Designing a small helical binder for a bacterial carbonate dehydratase

A protein surface rich in carboxylates is awkward to bind. Water already solvates those groups well, so a partner must replace the interactions it displaces and use whatever nonpolar surface is available. That was the problem at this site on a bacterial carbonate dehydratase.

Target sequence: MECMGKGTGKNVRANCNGDRPQVDSSAYIDASAQIIGNVRIGAGVFVGPGAVVRADEVNDTGQVEAIEIGARSNVQDGVIIHAVGGAKVSVGEGTSLAHGCVIHGPCSIGDGCFIGFRAVVYKATLGDGVFVSAGAVVEGVDLDRGVFIPAGSVVLSQEDVLSLAGKVSSADKEFMERVVKANLALAKGYSERCS

Starting binder, a 78-residue miniprotein with three helices: SSSDEEDNKRFDRYMKLGRKFQKKNATSQRELYQLQRLAENLEEVAARLKDEKKKREARRMVEKLKRQIARLERKLAQ

Predicted starting complex, target first:
Amino acid sequence: MECMGKGTGKNVRANCNGDRPQVDSSAYIDASAQIIGNVRIGAGVFVGPGAVVRADEVNDTGQVEAIEIGARSNVQDGVIIHAVGGAKVSVGEGTSLAHGCVIHGPCSIGDGCFIGFRAVVYKATLGDGVFVSAGAVVEGVDLDRGVFIPAGSVVLSQEDVLSLAGKVSSADKEFMERVVKANLALAKGYSERCS
Amino acid sequence: SSSDEEDNKRFDRYMKLGRKFQKKNATSQRELYQLQRLAENLEEVAARLKDEKKKREARRMVEKLKRQIARLERKLAQ
């Protein structure tokens, strides 16, 4: 079994436009994850098995906009991050993208967020400390900092946000902090095992 | 500052929603809840805004929303 946590394997590669991922030396990328094109991965990021982060669609001037993952964030197993041509994806620091969620640009996701299992975030701007629960769909909306979206919610308009959104609790914040801590430990642990 | 920018974006968003509700004939319990939440959020933003013209605009919209809420409450109680 081969460790590939420093962006040096066949699974971290250029897109058709020649853009290559820029991966911080402290990040860990699982051997089965696929990181393609104009992708920037910050310090201490953990990218889990089967994740796909692909920046490869050109805009009107032939350039591919970036997908950026901030320091101490995690991209858990089976997560898919992509964007149409001309669209960016930015994910802040200390944000968790949990198992199997889909992030499709244009998206801006702040610091300290949690995007739950199999949630979908598309054409959305999320402030810091947002919690999107499992199975929710968040499309075409802005969420203020500290907003909580309940499990299975379908949020397609700002009116939906008014009626569905709650506030992240202290217990939710503790959970999000534990997830970040656990994934930082994984990034470190796998990196040490493979050195 | 980024806090001021966020408050101004919230103001713009809530005012847009308020104008939308002023034009539609809200009739449901769900819409009543949405109006109540909008009025609460707009009041909160108004308290944080530094631009006095925007504060006044927000407060006027809150009063319009409160009247709409009262009318809808009476309608739903029938």

All structures and outcomes described here were computed, not measured in an experiment.

The target site comprised D142 on a strand, D144 and R145 in a loop, and a helical stretch bearing Q158, E159, D160, L162 and S163. The binder faced it with helices 1 and 2. Each design added mutations to the best binder so far, the incumbent, and was compared with it.

The first design made Q29R and N41L in helix 2. Q29 had no stable target contact, and N41 only grazed target L162. The binder with these mutations was predicted to outbind the start and became the incumbent. R29 made no stable contact either, L41 brushed target D144 and L162, and binder F21 now packed against L162. Better nonpolar enclosure of that leucine may have helped, though neither mutation was tested alone.

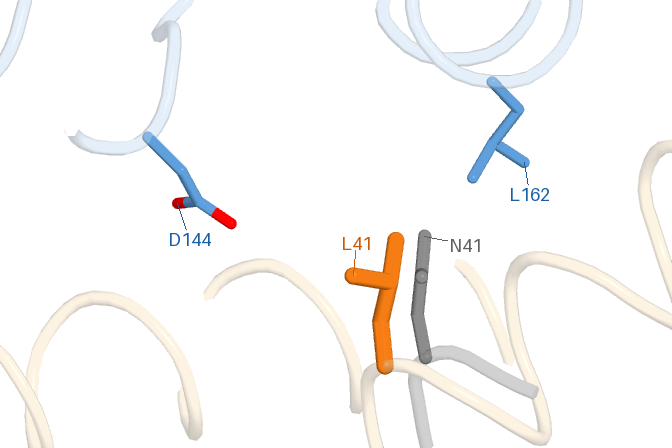
N41L beside target D144 and L162, with the old side chain gray, the new one orange and target residues blue. These views use one predicted model apiece and draw its polar contacts as dashes; some don't hold up in repeat predictions, and the text doesn't count them.

Next came T27I in a loop and A47G in helix 2, where neither original residue engaged the target. In the modelled complex, the pair strongly reduced affinity and was dropped. The replacements made no lasting contacts, so contacts do not explain the loss. Glycine may have destabilized the helix, or isoleucine disturbed the loop.

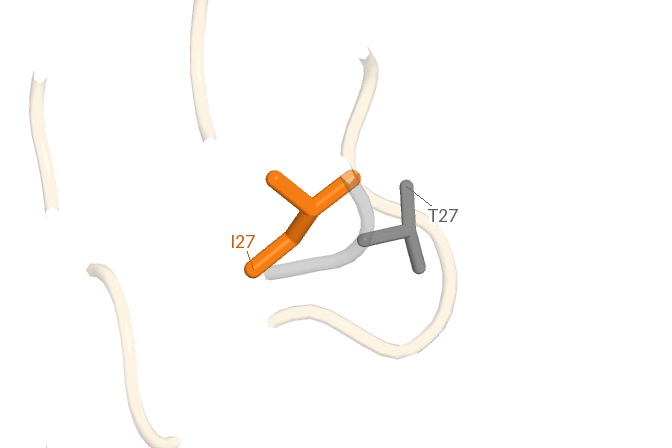
T27I, with no target residue close enough to draw.

E6W, L17D, F21H and L38I followed. Binder E6 had formed a salt bridge with target R145. L17, F21 and L38 all rested against target L162, with L17 also reaching Q158 and E159, and F21 reaching E159. Computationally, this binder bound far less favorably than the incumbent. No reliable pose emerged. One plausible cause was D17, which put a negative charge into a nonpolar cluster beside target E159.

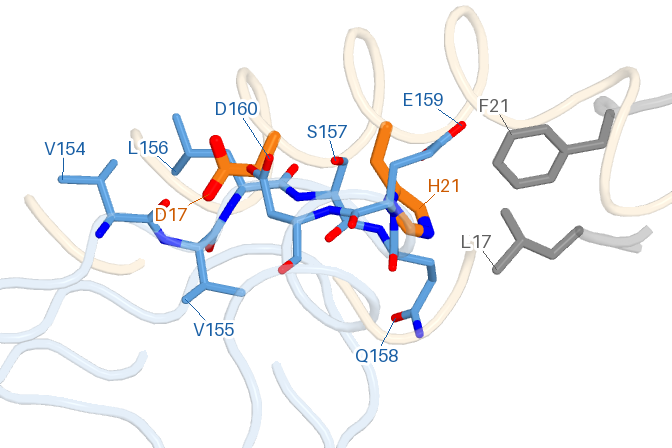
F21H and L17D laid onto the earlier pose, with target residues V154 through D160.

Another design combined E6W, R13K, Y14E and Y33F. Besides the E6 bridge, this involved R13's salt bridges to target D142 and D144, Y14's hydrogen bond to D144, and Y33's packing against S163. The prediction was strongly affinity-reducing, and the binder could not be placed with confidence. Replacing a hydrogen bond donor with a carboxylate beside target D144 may have turned attraction into repulsion.

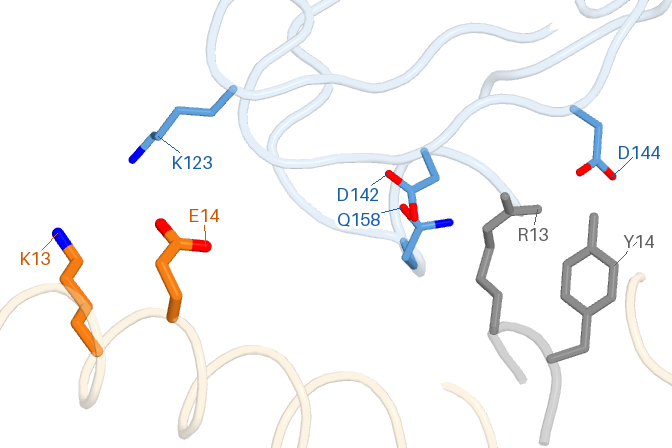
Y14E and R13K laid onto the earlier pose, near target K123, D142, D144 and Q158.

L17V and L38Y changed two leucines that met target L162 from different helices. Per the model, the pair probably impaired recognition severely, leaving no trustworthy pose. Valine is shorter and less suited to helices, while tyrosine is bulkier, so shape may have mattered as much as hydrophobicity.

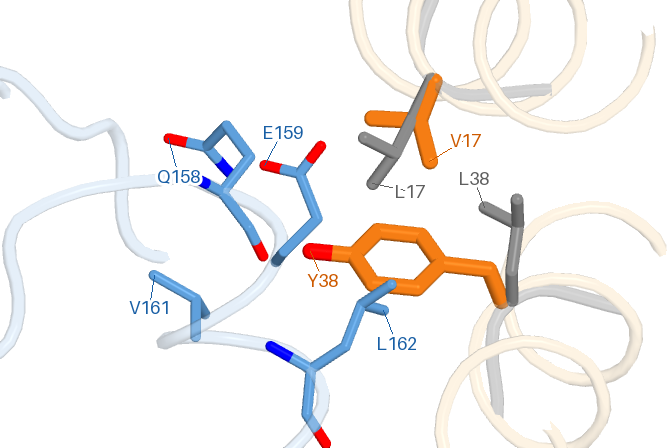
L38Y and L17V laid onto the earlier pose, near target Q158, E159, V161 and L162.

L17G came with R30M. L17 had lain against target Q158, E159 and L162, and the incumbent's R30 formed a salt bridge with target D160. This binder was predicted to underperform the incumbent by a wide margin. Its placement was uncertain, plausibly because glycine offered no side chain for packing and methionine no charge for pairing.

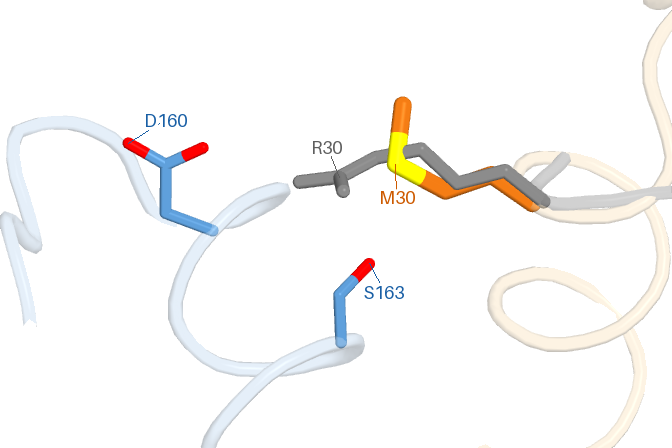
R30M laid onto the earlier pose, near target D160 and S163.

The next design carried R10Q, R13I, F21Y and Q34G. Both arginines had paired with target D144, and F21 covered E159 and L162. Binder Q34 hydrogen-bonded to target S163 and the backbone of E159. For the modelled complex, this was a large affinity-reducing change, with no dependable pose. Losing polar anchors at both ends of the site was a likely cause.

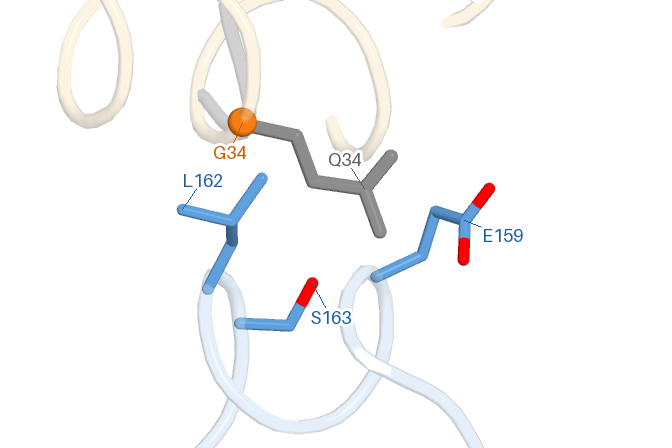
Q34G laid onto the earlier pose, near target E159, L162 and S163.

L17Y, K20F, F21Y and Y33Q were tried together. The first three positions had surrounded target E159, with K20 supplying a salt bridge, while Y33 touched target S163. In the calculation, the variant bound very unfavorably compared with the incumbent. Its contacts could not be assigned, but three aromatic rings may have crowded E159 while depriving it of a positive partner.

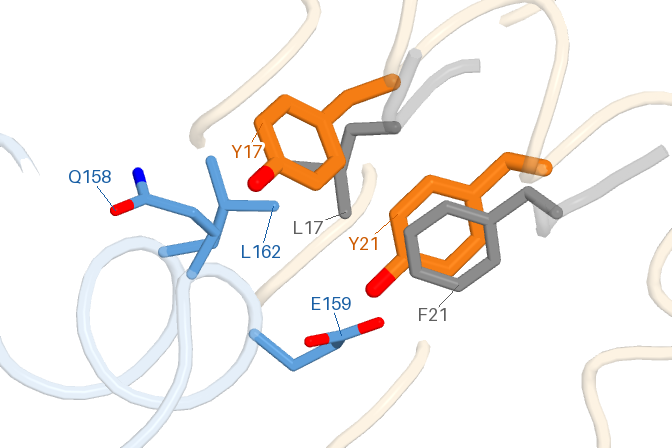
L17Y and F21Y beside target Q158, E159 and L162.

D7N and K23R in helix 1 were joined by K53R and Q68K in helix 3. None of the old residues held a target contact. The predicted effect was affinity-enhancing, and all four were carried forward. The new residues also lacked stable contacts, leaving the gain unexplained at that level. Extra net positive charge might have suited the acidic site.

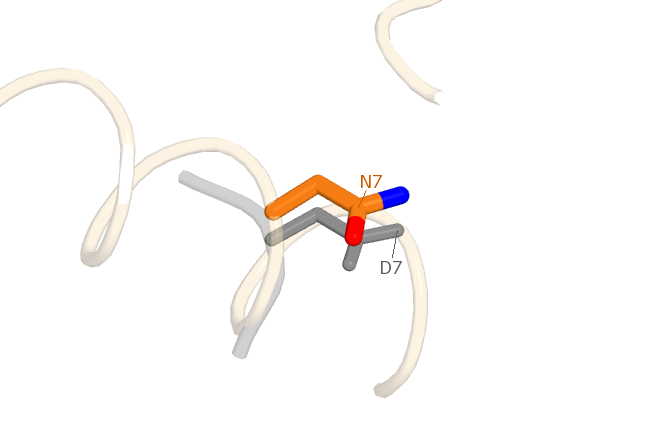
D7N, with no target residue near enough to show.

R48E, R59Y and R60Q replaced three arginines in helices 2 and 3, none in steady contact with the target in the incumbent. Per the model, recognition probably remained about the same, and the incumbent stayed. No contacts appeared at these positions. Tolerance of so much lost positive charge suggested that net charge alone was a poor guide.

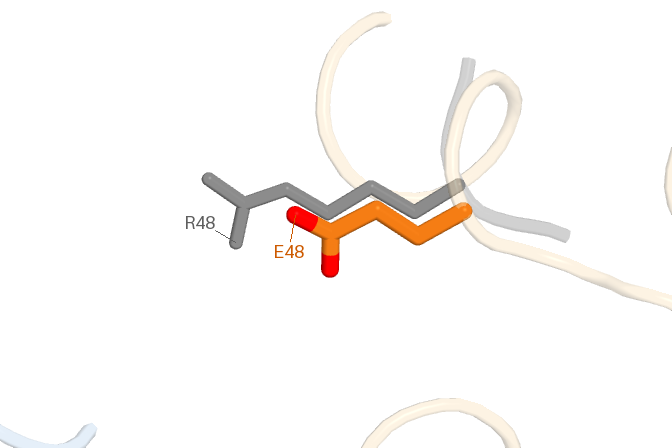
R48E, with no target residue within drawing range.

L17R, K20R and R37L altered the leucine lying on the target helix, the lysine paired with target E159, and an arginine resting on target L162. This binder was expected to fall far short of the incumbent, and no convincing pose was found. Even beside acidic residues, arginine at position 17 may have been a poor substitute for compact nonpolar packing.

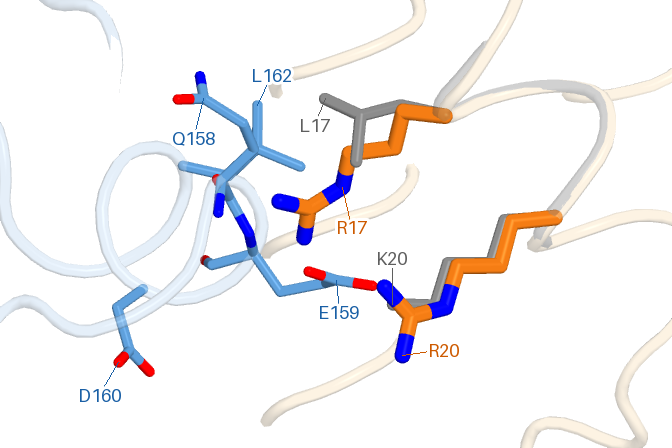
L17R and K20R laid onto the earlier pose, near target Q158, E159, D160 and L162.

Then came E6L, K20L, R30K and R37E. E6, K20 and R30 had bridged to target R145, E159 and D160 respectively, and R37 lay against L162. In the computed complex, the set sharply reduced affinity. The pose was unresolved, but the two leucines could not form salt bridges, and E37 may have been repelled by the acidic surface.

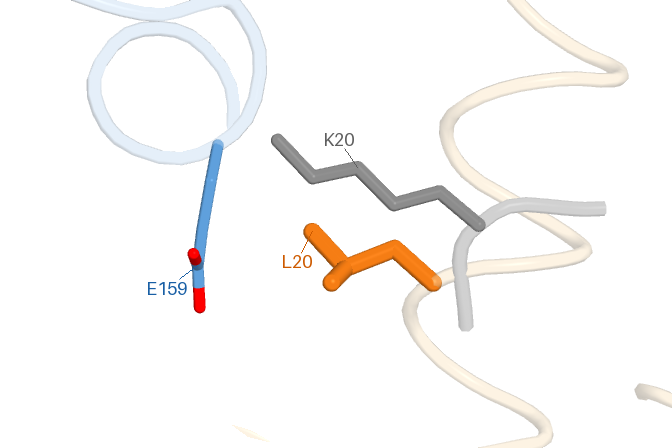
K20L beside target E159.

Y33Q was combined with L49A and E52Q. Y33 had packed against target S163, while L49 in a loop and E52 in helix 3 had no regular target partner. Computationally, this binder bound favorably compared with the incumbent and replaced it. Q33 still packed against S163, which gained a hydrogen bond from binder R30 and packing from Q34. The slimmer glutamine may have let its neighbors settle around the serine, although the other mutations could have contributed.

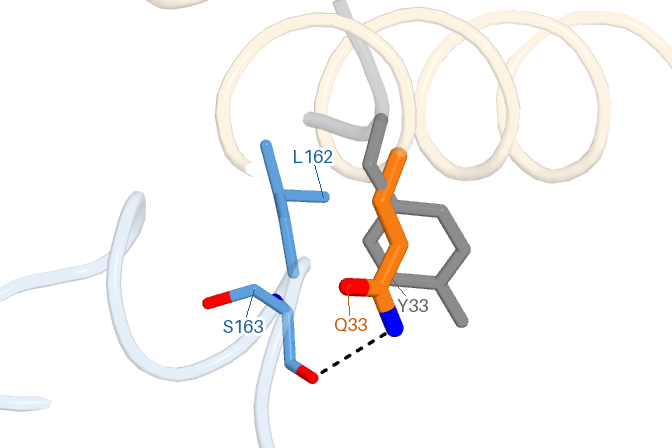
Y33Q beside target L162 and S163.

Y14L, K20G, R30E and Q33M followed. Y14 had hydrogen-bonded to target D144, K20 and R30 had paired with E159 and D160, and both R30 and Q33 met S163. The model marked the combination as strongly affinity-reducing and gave no reliable pose. Lost polar partners, plus a charge reversal facing target D160, offered a likely explanation.

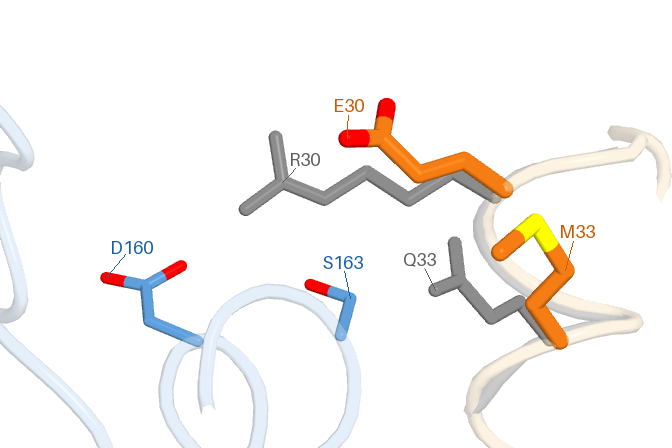
R30E and Q33M laid onto the earlier pose, near target D160 and S163.

E57Q and R59Y changed two helix 3 residues with no persistent target contact. According to the model, they probably left recognition intact, and they were not kept. Neither replacement engaged the target, consistent with this helix lying outside the interface.

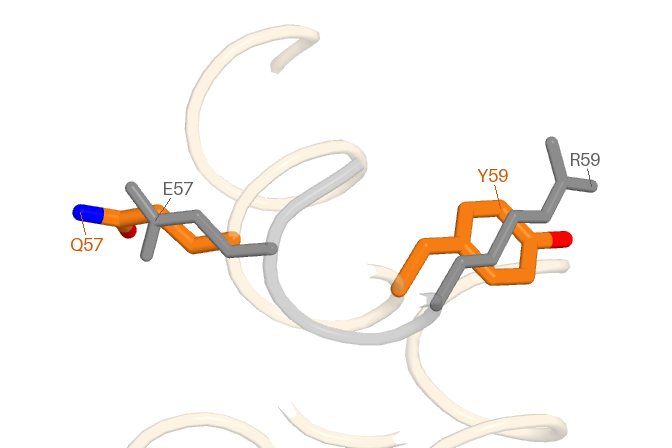
E57Q and R59Y, with no target residue close enough to appear.

L17H, Q33H, Q34K and L38W all faced the target helix. L17, Q34 and L38 had packed around target L162, Q33 touched S163, and Q34 also hydrogen-bonded to the E159 backbone. The resulting binder was predicted to underperform the incumbent badly and could not be positioned reliably. A polar histidine and a bulky tryptophan may have spoiled the fit around L162.

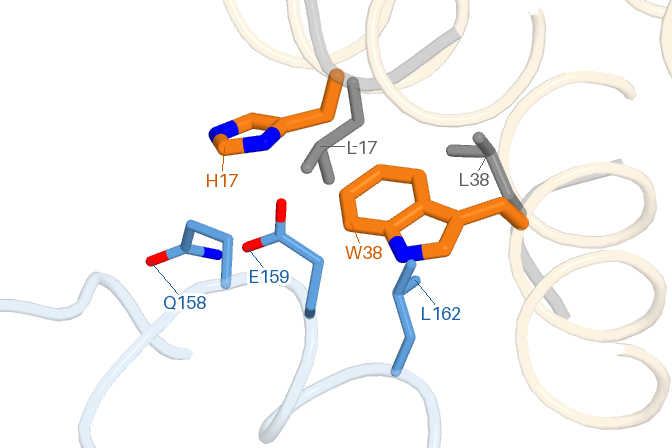
L17H and L38W laid onto the earlier pose, near target Q158, E159 and L162.

The best design overall carried D7N, K23R, Q29R, Y33Q, N41L, L49A, E52Q, K53R and Q68K. Its predicted binding was far better than the start's, and its interface was modelled with confidence.

Its sequence: SSSDEENNKRFDRYMKLGRKFQRKNATSRRELQQLQRLAELLEEVAARAKDQRKKREARRMVEKLKRKIARLERKLAQ

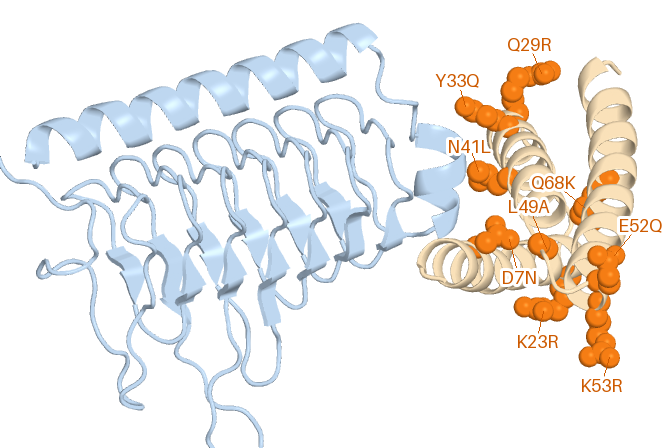
The whole final complex, with the target pale blue, the binder pale orange and side chains that differ from the start as orange spheres.

The predictions favored a nonpolar cluster bordered by matched polar groups. Binder L17, F21 and L38, assisted by R37, surrounded target L162. At one end, binder R10 and R13 supplied positive charge and Y14 a hydrogen bond to target D144, with R13 also bridging to D142 and E6 to R145. At the other, binder K20 and R30 paired with target E159 and D160, while glutamines 33 and 34 fitted against S163 and Q34 held the E159 backbone.

The predictions disfavored designs that resized or added charge to the central leucines, stripped away salt bridges, or put acids opposite the target's acids. Every design replacing L17 fared far worse, although it was never changed alone. The predicted gains came with the nonpolar cluster and charge pairs preserved, and with changes confined to the rim of the interface and beyond.